# Reading a nanobody interface on a bacterial nucleotide kinase, substitution by substitution

Asp52 is the target residue to look at first: an acidic side chain on a strand, at the heart of the site. The target is a nucleotide kinase from Erysipelotrichia, possibly one domain of it. Around Asp52 lie polar strand residues (Lys35, His48, Asn53), a helix carrying Met86, Ile90 and Glu93, and loops at Arg25-Gly27 and Ser50-Asn51.

The binder is a nanobody. In the starting design, its Lys97 forms a salt bridge with Asp52 and its Phe37 packs there too, while its Glu111 places a like charge nearby. CDR2 covers the helix and strands; CDR3 reaches the loops. Everything here, structures and binding outcomes alike, is computed, not measured, so real binding remains unknown. Numbering is sequential along each chain, not an antibody scheme.

Target sequence: MVKIITGKVNAGKTTTLLKTYRLDRKGDGFAAIKKMNGNEVYGYNMFHLSNDNIIPWMVHQKYFLRDFTKTGKFGPFYLNLDLLAMLESIIDELIAQRISPIYLDEVGVLEINGGGYHNILKKLLSSGLDLVITVRDDLVKPVASHFDIKDYELVQVQGEE

Starting nanobody, the first current lead: QVQLVETGGGLVQAGGSLRLSCVASGGTISTYNMGWFRQAPGKERDFVAGIYSIGGYTYYQDSVKGRFTISRDNAKNTVYLQMNSLKPEDTAVYYCKAVRLSRASGGEKYEVWGRGTLVTVSS

Co-folded model of the target and the binder:
Amino acid sequence: MVKIITGKVNAGKTTTLLKTYRLDRKGDGFAAIKKMNGNEVYGYNMFHLSNDNIIPWMVHQKYFLRDFTKTGKFGPFYLNLDLLAMLESIIDELIAQRISPIYLDEVGVLEINGGGYHNILKKLLSSGLDLVITVRDDLVKPVASHFDIKDYELVQVQGEE
Amino acid sequence: QVQLVETGGGLVQAGGSLRLSCVASGGTISTYNMGWFRQAPGKERDFVAGIYSIGGYTYYQDSVKGRFTISRDNAKNTVYLQMNSLKPEDTAVYYCKAVRLSRASGGEKYEVWGRGTLVTVSS
């Protein structure tokens, strides 16, 4: 089963994903938590749901000071590519243990273009595990088409994150 | 069941070092994801450092990266936090946590916290 939590930017998709995880009390996954510098976005941290670990994911180019050993780029952000390698290893272990559901926050353009969660999501879709993902409302059809997701439950959210 | 006890806290001057130990009993921690968290007065408990059972991956809160090192010794059933170049803002109660997911329950979390050890960094 694939559940897609959808809504506009800042509509509360991440909050809804976290609430769903906490109510279900099963599974594992990763949330993207915005980090602010005053009124500006500094970057995003990856929050590991089962253990509360917080890992630097993205840093806005204006604040980046060689923060990551292996570095990618997406829009105005530098990306922590060592994190992606670690996430793939963690997901392989979760699949082997049959841990379900798996939660992935912020699936979108980066994944459609083969980056970010792309490889992880392909593995999970072939695993038979239940998935909960967040996707911006205008990207649901493109994401579902790209990953050949034929059946999914859609949860529409409104408001702010 | 697994129980965790932190030791090594105390009073230290800024720029100093401390090593925290988290000793587990009642079970082995080799398959647990381990972490250190801290709670300053009036603040919520905050992530400091983590070490994964798979791959031995380590991750750190930005404010401690380069100063703190997490490690584990499975033979001693112990996780360490080496804290160097300590600052007054590092003052907090430090907690060790162990987490694994139950395969039998489809991934229900099994989580254990230690009682904490106080670290005070004076200026």

## 1. Ser53Arg/Tyr57Phe/Val99Thr

Two of these substitutions are in CDR2 and one is in CDR3. Ser53 has no steady target contact, Tyr57 packs on the target's Met86, and Val99 packs on its Asn51.

Here is the call for Ser53Arg/Tyr57Phe/Val99Thr: predicted binding is up, and all three carry forward in the new lead.

Arg53 now forms a salt bridge with the target's Glu93, while Phe57 and Thr99 keep the old contacts. The opposite charges at Arg53 and Glu93 are the likeliest reason, though the three changes are not separated.

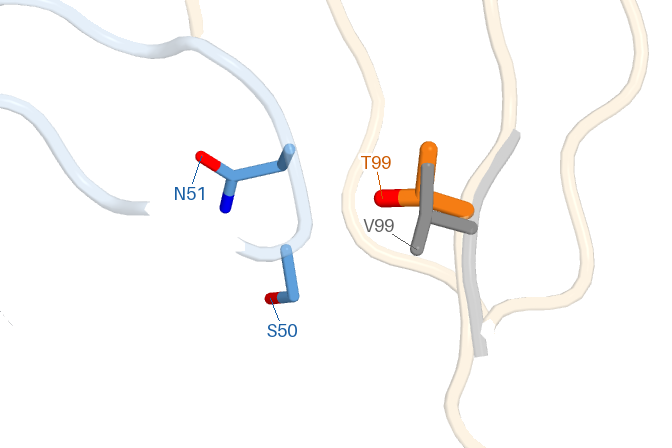
Close-up of Val99Thr near target residues Ser50 and Asn51, with the old side chain gray, the new one orange and the target blue. Throughout, dashed lines are the polar contacts of just the one model drawn; the description keeps to bonds found in a majority of the models.

## 2. Arg103Thr/Lys109Arg

Both positions are in CDR3. Arg103 packs on the target's Gln97; Lys109 packs on Ser50 and forms a salt bridge with Asp52.

Binding call for Arg103Thr/Lys109Arg: predicted unchanged relative to the current lead, which stays as it was.

Thr103 still packs on Gln97. Arg109 keeps the salt bridge and adds side-chain hydrogen bonds to the backbone of Leu49 and Ser50. Elsewhere, though, the binder's Gly106 loses its backbone hydrogen bond with the target's Ser100, which may offset the gain.

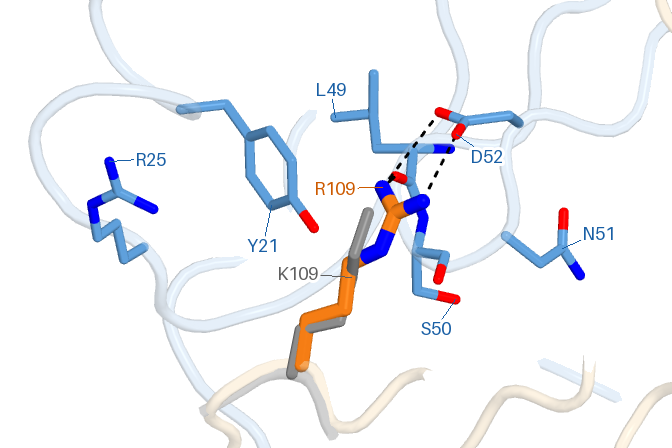
Close-up of Lys109Arg with target residues Tyr21, Arg25, Leu49, Ser50, Asn51 and Asp52.

## 3. Asn33Tyr/Tyr59Phe/Gly107Leu

Asn33, in CDR1, only grazes the target's Asn51. Tyr59, in CDR2, packs on Ile55 and Met86. Gly107, in CDR3, shares a backbone-to-backbone hydrogen bond with Gly27.

Flagging Asn33Tyr/Tyr59Phe/Gly107Leu: predicted to be much looser than the current lead, so none of it is kept.

The model of this complex is too uncertain to read new contacts from. One possible reason is bulk at position 107, where glycine had no side chain to accommodate, but the other two changes could contribute.

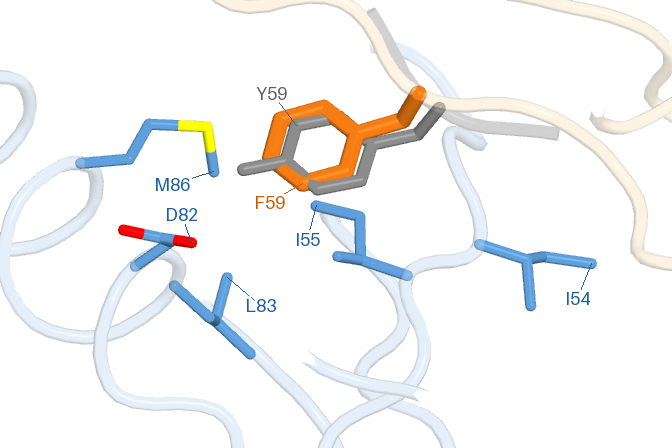
Close-up of Tyr59Phe with target residues Ile54, Ile55, Asp82, Leu83 and Met86.

## 4. Gly50Leu/Thr99Gly/Gly106His

Gly50, in CDR2, lightly touches the target's Asn53. In CDR3, Thr99 packs on Asn51, and Gly106 has a backbone-to-backbone hydrogen bond with Ser100.

The Gly50Leu/Thr99Gly/Gly106His variant is a drop: it is predicted to bind the target far worse, and the current lead stands.

Again the modelled placement is not trustworthy enough to list contacts. Two glycines gain side chains while Thr99 loses its own, so crowding and lost packing are both plausible, and nothing here separates them.

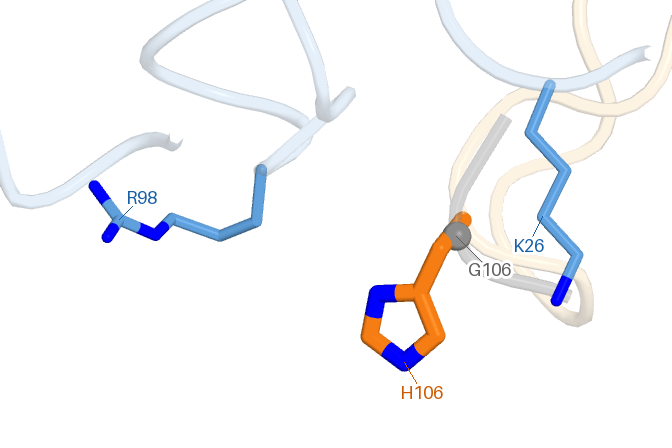
Close-up of Gly106His with target residues Lys26 and Arg98.

## 5. Tyr52Trp/Gly55Lys/Lys109Arg

In CDR2, Tyr52 hydrogen-bonds to the target's His48 and Asn53 and packs on both, as well as on Ile55, Met86 and Ile90. Gly55 has no steady contact. Lys109, in CDR3, packs on Ser50 and pairs with Asp52.

Against the target, the Tyr52Trp/Gly55Lys/Lys109Arg variant is predicted to perform better than the current lead. It becomes the lead, with all three substitutions carried forward.

Trp52 packs on His48, Ile90 and Glu93 and hydrogen-bonds to Glu93; Lys55 hydrogen-bonds to Ser89. Arg109 keeps its salt bridge, bonds to the backbone of Leu49 and Ser50, and gains a backbone-to-backbone hydrogen bond with Arg25. The binder's Tyr59 now hydrogen-bonds to His48. More polar contacts across the helix and loops probably help, but no single change earns the credit.

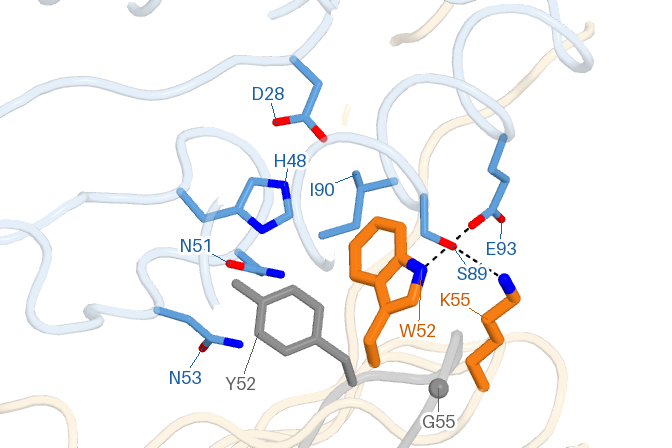
Close-up of Tyr52Trp and Gly55Lys with target residues Asp28, His48, Asn51, Asn53, Ser89, Ile90 and Glu93.

## 6. Gly106Ser/Gly107Phe/Glu111Tyr

All three are in CDR3. In the current lead, Gly106 lies lightly against the target's Lys26, Gly27 and Ser100, Gly107 has its backbone hydrogen bond with Gly27, and Glu111 sits near like-charged Asp52.

Here is the call for Gly106Ser/Gly107Phe/Glu111Tyr: predicted binding is sharply down, and the lead is unchanged.

Phe107 packs on Ile99, but the bond with Gly27 is gone. Ser106 only skims Lys26, Tyr111 finds no steady contact, and the binder's Lys97 loses its hydrogen bond to the Asn51 backbone. The large Phe107 side chain may have shifted the loop; removing the like charge at 111 does not compensate.

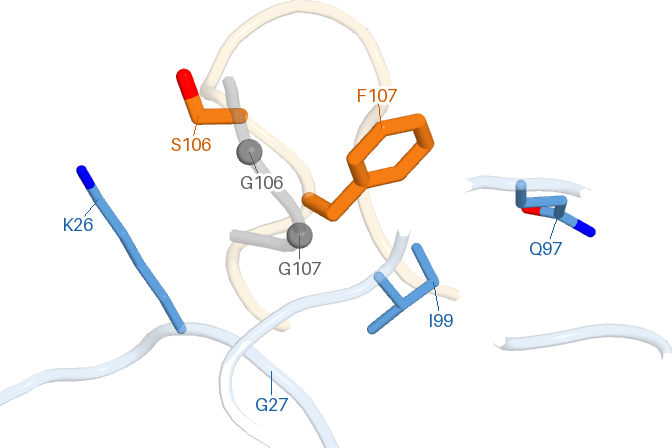
Close-up of Gly107Phe and Gly106Ser with target residues Lys26, Gly27, Gln97 and Ile99.

## 7. Gly50Ile/Arg53Gln/Tyr59Leu

These are all CDR2 positions. Gly50 brushes the target's Asn53, Arg53 pairs with Glu93, and Tyr59 hydrogen-bonds to His48 while packing on His48, Asn53, Ile55 and Met86.

Binding call for Gly50Ile/Arg53Gln/Tyr59Leu: predicted to be greatly weakened relative to the current lead, which is retained.

Ile50 packs on Asn51, Gln53 has no steady contact, and Leu59 keeps only Ile55. The binder's Lys55 and Asp62 also lose their polar contacts with Ser89 and Lys35. The likely reason is lost polarity and charge: glutamine is neutral, and leucine cannot hydrogen-bond through its side chain.

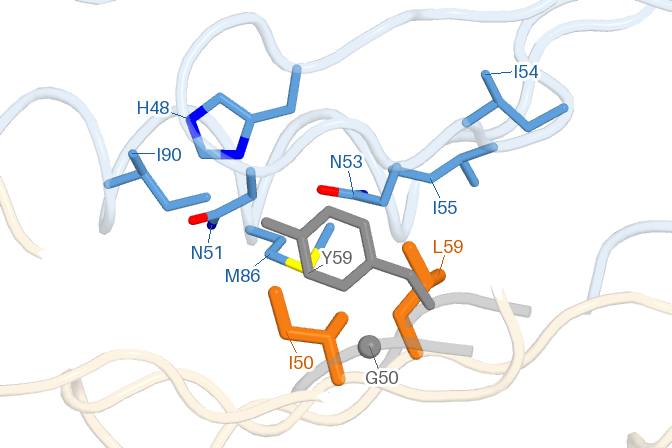
Close-up of Tyr59Leu and Gly50Ile with target residues His48, Asn51, Asn53, Ile54, Ile55, Met86 and Ile90.

## 8. Phe57Tyr/Tyr59Asp

Phe57 packs on the target's Met86 and Ser89. Neighboring Tyr59 has the His48 hydrogen bond and the packing described above.

Flagging Phe57Tyr/Tyr59Asp: predicted to be far looser than the current lead, so Phe57 and Tyr59 stay.

Tyr57 keeps Met86 but not Ser89. Asp59 still packs on Ile55 and Met86, without the bond to His48. A small, charged side chain probably suits this partly greasy patch less well than an aromatic one, though Phe57Tyr may share the blame.

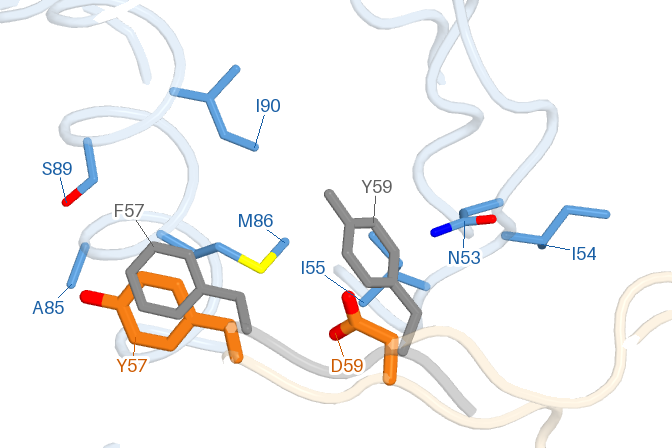
Close-up of Tyr59Asp and Phe57Tyr with target residues Asn53, Ile54, Ile55, Ala85, Met86, Ser89 and Ile90.

## 9. Arg53Lys/Lys55Tyr/Arg109His

Arg53 pairs with the target's Glu93, and Lys55 hydrogen-bonds to Ser89. Arg109 combines the Asp52 salt bridge with hydrogen bonds to Arg25, Leu49 and Ser50.

The Arg53Lys/Lys55Tyr/Arg109His variant is a drop, predicted to bind the target much worse; the current lead remains.

Lys53 preserves the salt bridge, so the explanation may lie elsewhere. Tyr55 has no steady contact, and His109 packs on Arg25 and Ser50 and bonds to the Ser50 backbone, but no longer pairs with Asp52. Losing that charge pairing is a reasonable suspect.

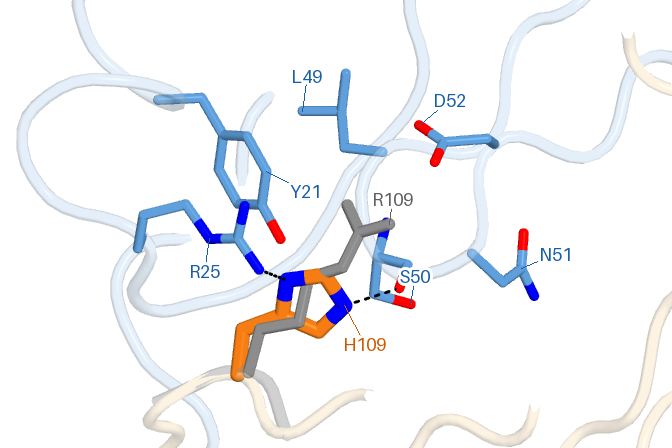
Close-up of Arg109His with target residues Tyr21, Arg25, Leu49, Ser50, Asn51 and Asp52.

## 10. Arg53Asn/Gly107Tyr/Arg109Gly

This variant changes the Arg53 partner of the target's Glu93, the Gly107 backbone contact with Gly27, and the Arg109 network around Asp52 and the loops.

Against the target, the Arg53Asn/Gly107Tyr/Arg109Gly variant is predicted to perform far worse than the current lead, which carries on.

No dependable contacts can be read from the model. Two positive charges that faced acidic target residues are gone, which is probably costly, and the bulk added at 107 may add to it.

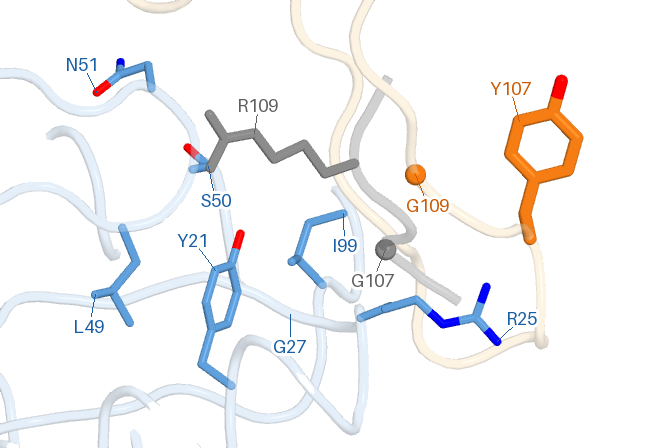
Close-up of Arg109Gly and Gly107Tyr with target residues Tyr21, Arg25, Gly27, Leu49, Ser50, Asn51 and Ile99.

## 11. Phe57Leu/Tyr59Ile/Arg109Lys

Phe57 packs on the target's Met86 and Ser89, Tyr59 bonds to His48 within its packing patch, and Arg109 holds Asp52 and the nearby loops.

Here is the call for Phe57Leu/Tyr59Ile/Arg109Lys: predicted binding is heavily down, and nothing is carried forward.

Leu57 keeps Met86 only. Ile59 packs on Asn53, Ile55 and Met86 but loses His48. Lys109 keeps Ser50 and the Asp52 salt bridge, yet none of the hydrogen bonds to the loops. Charge is preserved here, so the loss more likely reflects missing hydrogen bonds and aromatic surface.

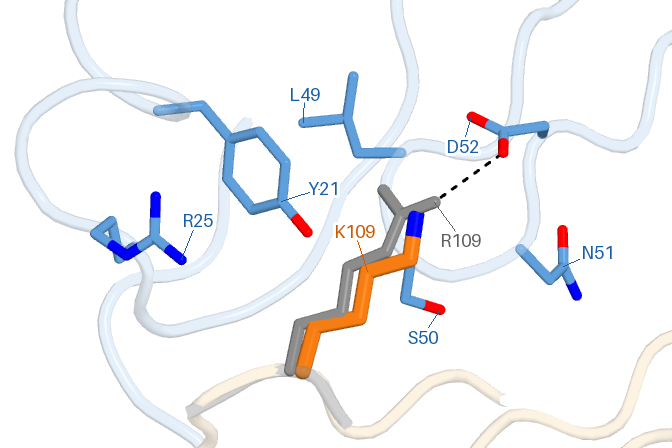
Close-up of Arg109Lys with target residues Tyr21, Arg25, Leu49, Ser50, Asn51 and Asp52.

## 12. Phe57Leu/Thr99Lys/Arg109Ser

Phe57 again covers the target's Met86 and Ser89, Thr99 packs on Asn51, and Arg109 has its Asp52 pairing and loop bonds.

Binding call for Phe57Leu/Thr99Lys/Arg109Ser: predicted to be severely weakened relative to the current lead, which stays put.

The predicted pose is too unsure to interpret. Serine is short and uncharged, so it could not replace Arg109's pairing with Asp52; whether Lys99 or Leu57 also hurts is unresolved.

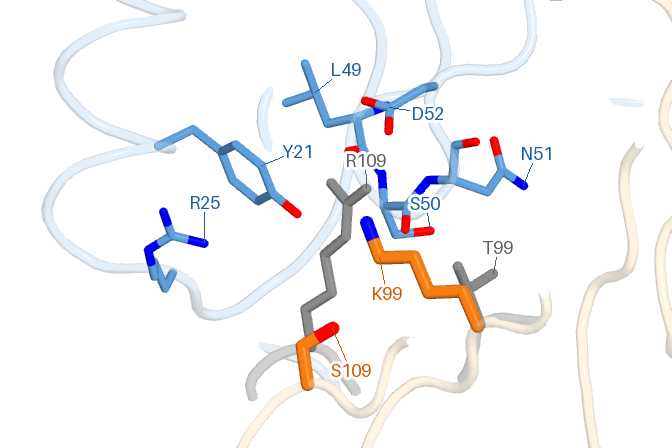
Close-up of Arg109Ser and Thr99Lys, with the variant laid onto the earlier design's pose, and target residues Tyr21, Arg25, Leu49, Ser50, Asn51 and Asp52.

## 13. Glu108Asp/Arg109Tyr

These CDR3 neighbors face the loops. Glu108 packs on the target's Lys26, and Arg109 makes its salt bridge and hydrogen bonds.

Flagging Glu108Asp/Arg109Tyr: predicted to be much looser than the current lead, so both original residues stay.

Asp108 only skims Arg25 and Lys26. Tyr109 retains the backbone bond with Arg25 and packs on Arg25 and Ser50, but the Asp52 salt bridge is lost. The binder's Gly106 regains its bond with Ser100, while Lys97 loses its bond to the Asn51 backbone. Tyrosine's lack of positive charge is the simplest explanation.

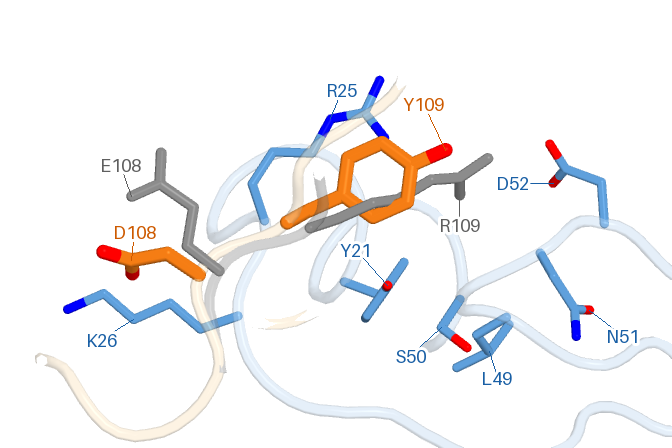
Close-up of Arg109Tyr and Glu108Asp with target residues Tyr21, Arg25, Lys26, Leu49, Ser50, Asn51 and Asp52.

## 14. Thr58Leu/Arg103Thr

Thr58, in CDR2, has no steady target contact. Arg103, in CDR3, packs on the target's Gln97.

The Thr58Leu/Arg103Thr variant is a keeper: it is predicted to bind the target better, and both substitutions enter the new lead.

Leu58 just grazes Ile55, and Thr103 still packs on Gln97. Leucine's greasy side chain may suit Ile55, but contacts this slight do not really explain the gain.

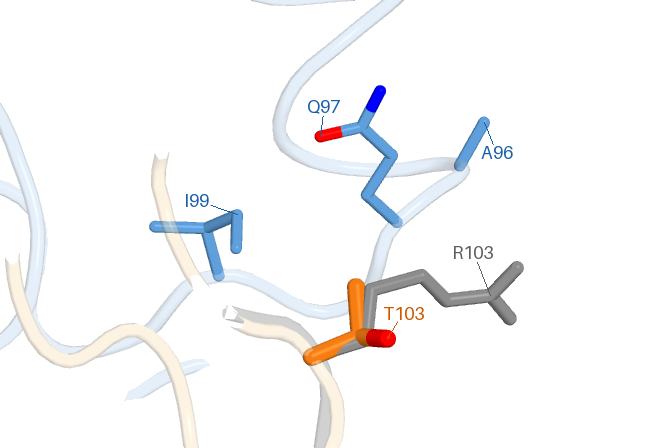
Close-up of Arg103Thr with target residues Ala96, Gln97 and Ile99.

## 15. Arg53Gln/Tyr59Asp

Arg53 pairs with the target's Glu93. Tyr59 hydrogen-bonds to His48 and packs on Asn53, Ile55 and Met86.

Against the target, the Arg53Gln/Tyr59Asp variant is predicted to perform far worse than the current lead, which is kept.

Gln53 has no steady contact. Asp59 gains a hydrogen bond to Asn53 and still packs on Ile55, but loses His48 and Met86. The missing charge pair and the smaller contact surface probably both matter.

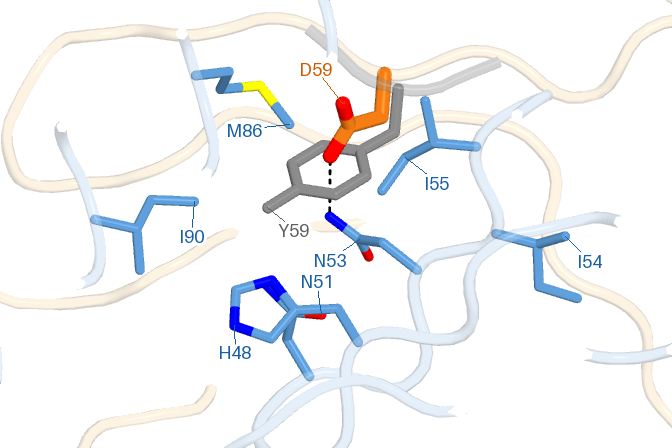
Close-up of Tyr59Asp with target residues His48, Asn51, Asn53, Ile54, Ile55, Met86 and Ile90.

## The overall best

The variant from section 14 is the best design overall, predicted to bind far better than the start. It carries Tyr52Trp, Ser53Arg, Gly55Lys, Tyr57Phe, Thr58Leu, Val99Thr, Arg103Thr and Lys109Arg.

Final nanobody: QVQLVETGGGLVQAGGSLRLSCVASGGTISTYNMGWFRQAPGKERDFVAGIWRIKGFLYYQDSVKGRFTISRDNAKNTVYLQMNSLKPEDTAVYYCKATRLSTASGGERYEVWGRGTLVTVSS

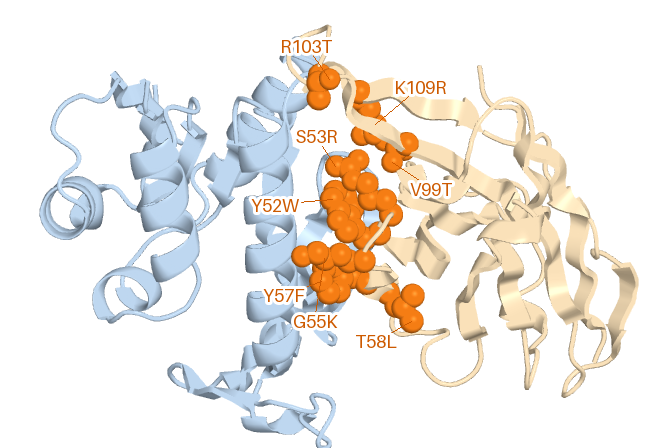
The whole final complex, with the target pale blue, the binder pale orange and the side chains that differ from the start shown as orange spheres.

## What this target wants from a binder

The predictions favor positive charge facing the target's two acidic spots. At binder position 109, arginine is the best-supported choice: it pairs with Asp52 and also bonds to the loops. Lysine, histidine, tyrosine, serine and glycine all appear in much weaker variants, though always with companions, and the first swap from lysine to arginine, made alongside Arg103Thr, was neutral. At 53, arginine pairs with Glu93; glutamine and asparagine lose the charge, and lysine's case is unsettled because it keeps the salt bridge.

Over the helix and strands, the predictions favor aromatic side chains: tryptophan at 52, phenylalanine at 57 and, most consistently, tyrosine at 59, which can pack and hydrogen-bond to His48. Every replacement tried at 59 came in a far weaker variant, again never alone. Lysine at 55 is a reasonable polar partner for Ser89.

Small residues look safest at 50, 106 and 107, since every larger side chain tried there accompanied a steep predicted loss. Threonine is adequate at 99 and 103, and leucine at 58 is acceptable for reasons the contacts leave unclear. What to avoid, on this evidence, is bulk at those glycines, lost positive charge near Asp52 and Glu93, and a small or purely greasy side chain in place of Tyr59.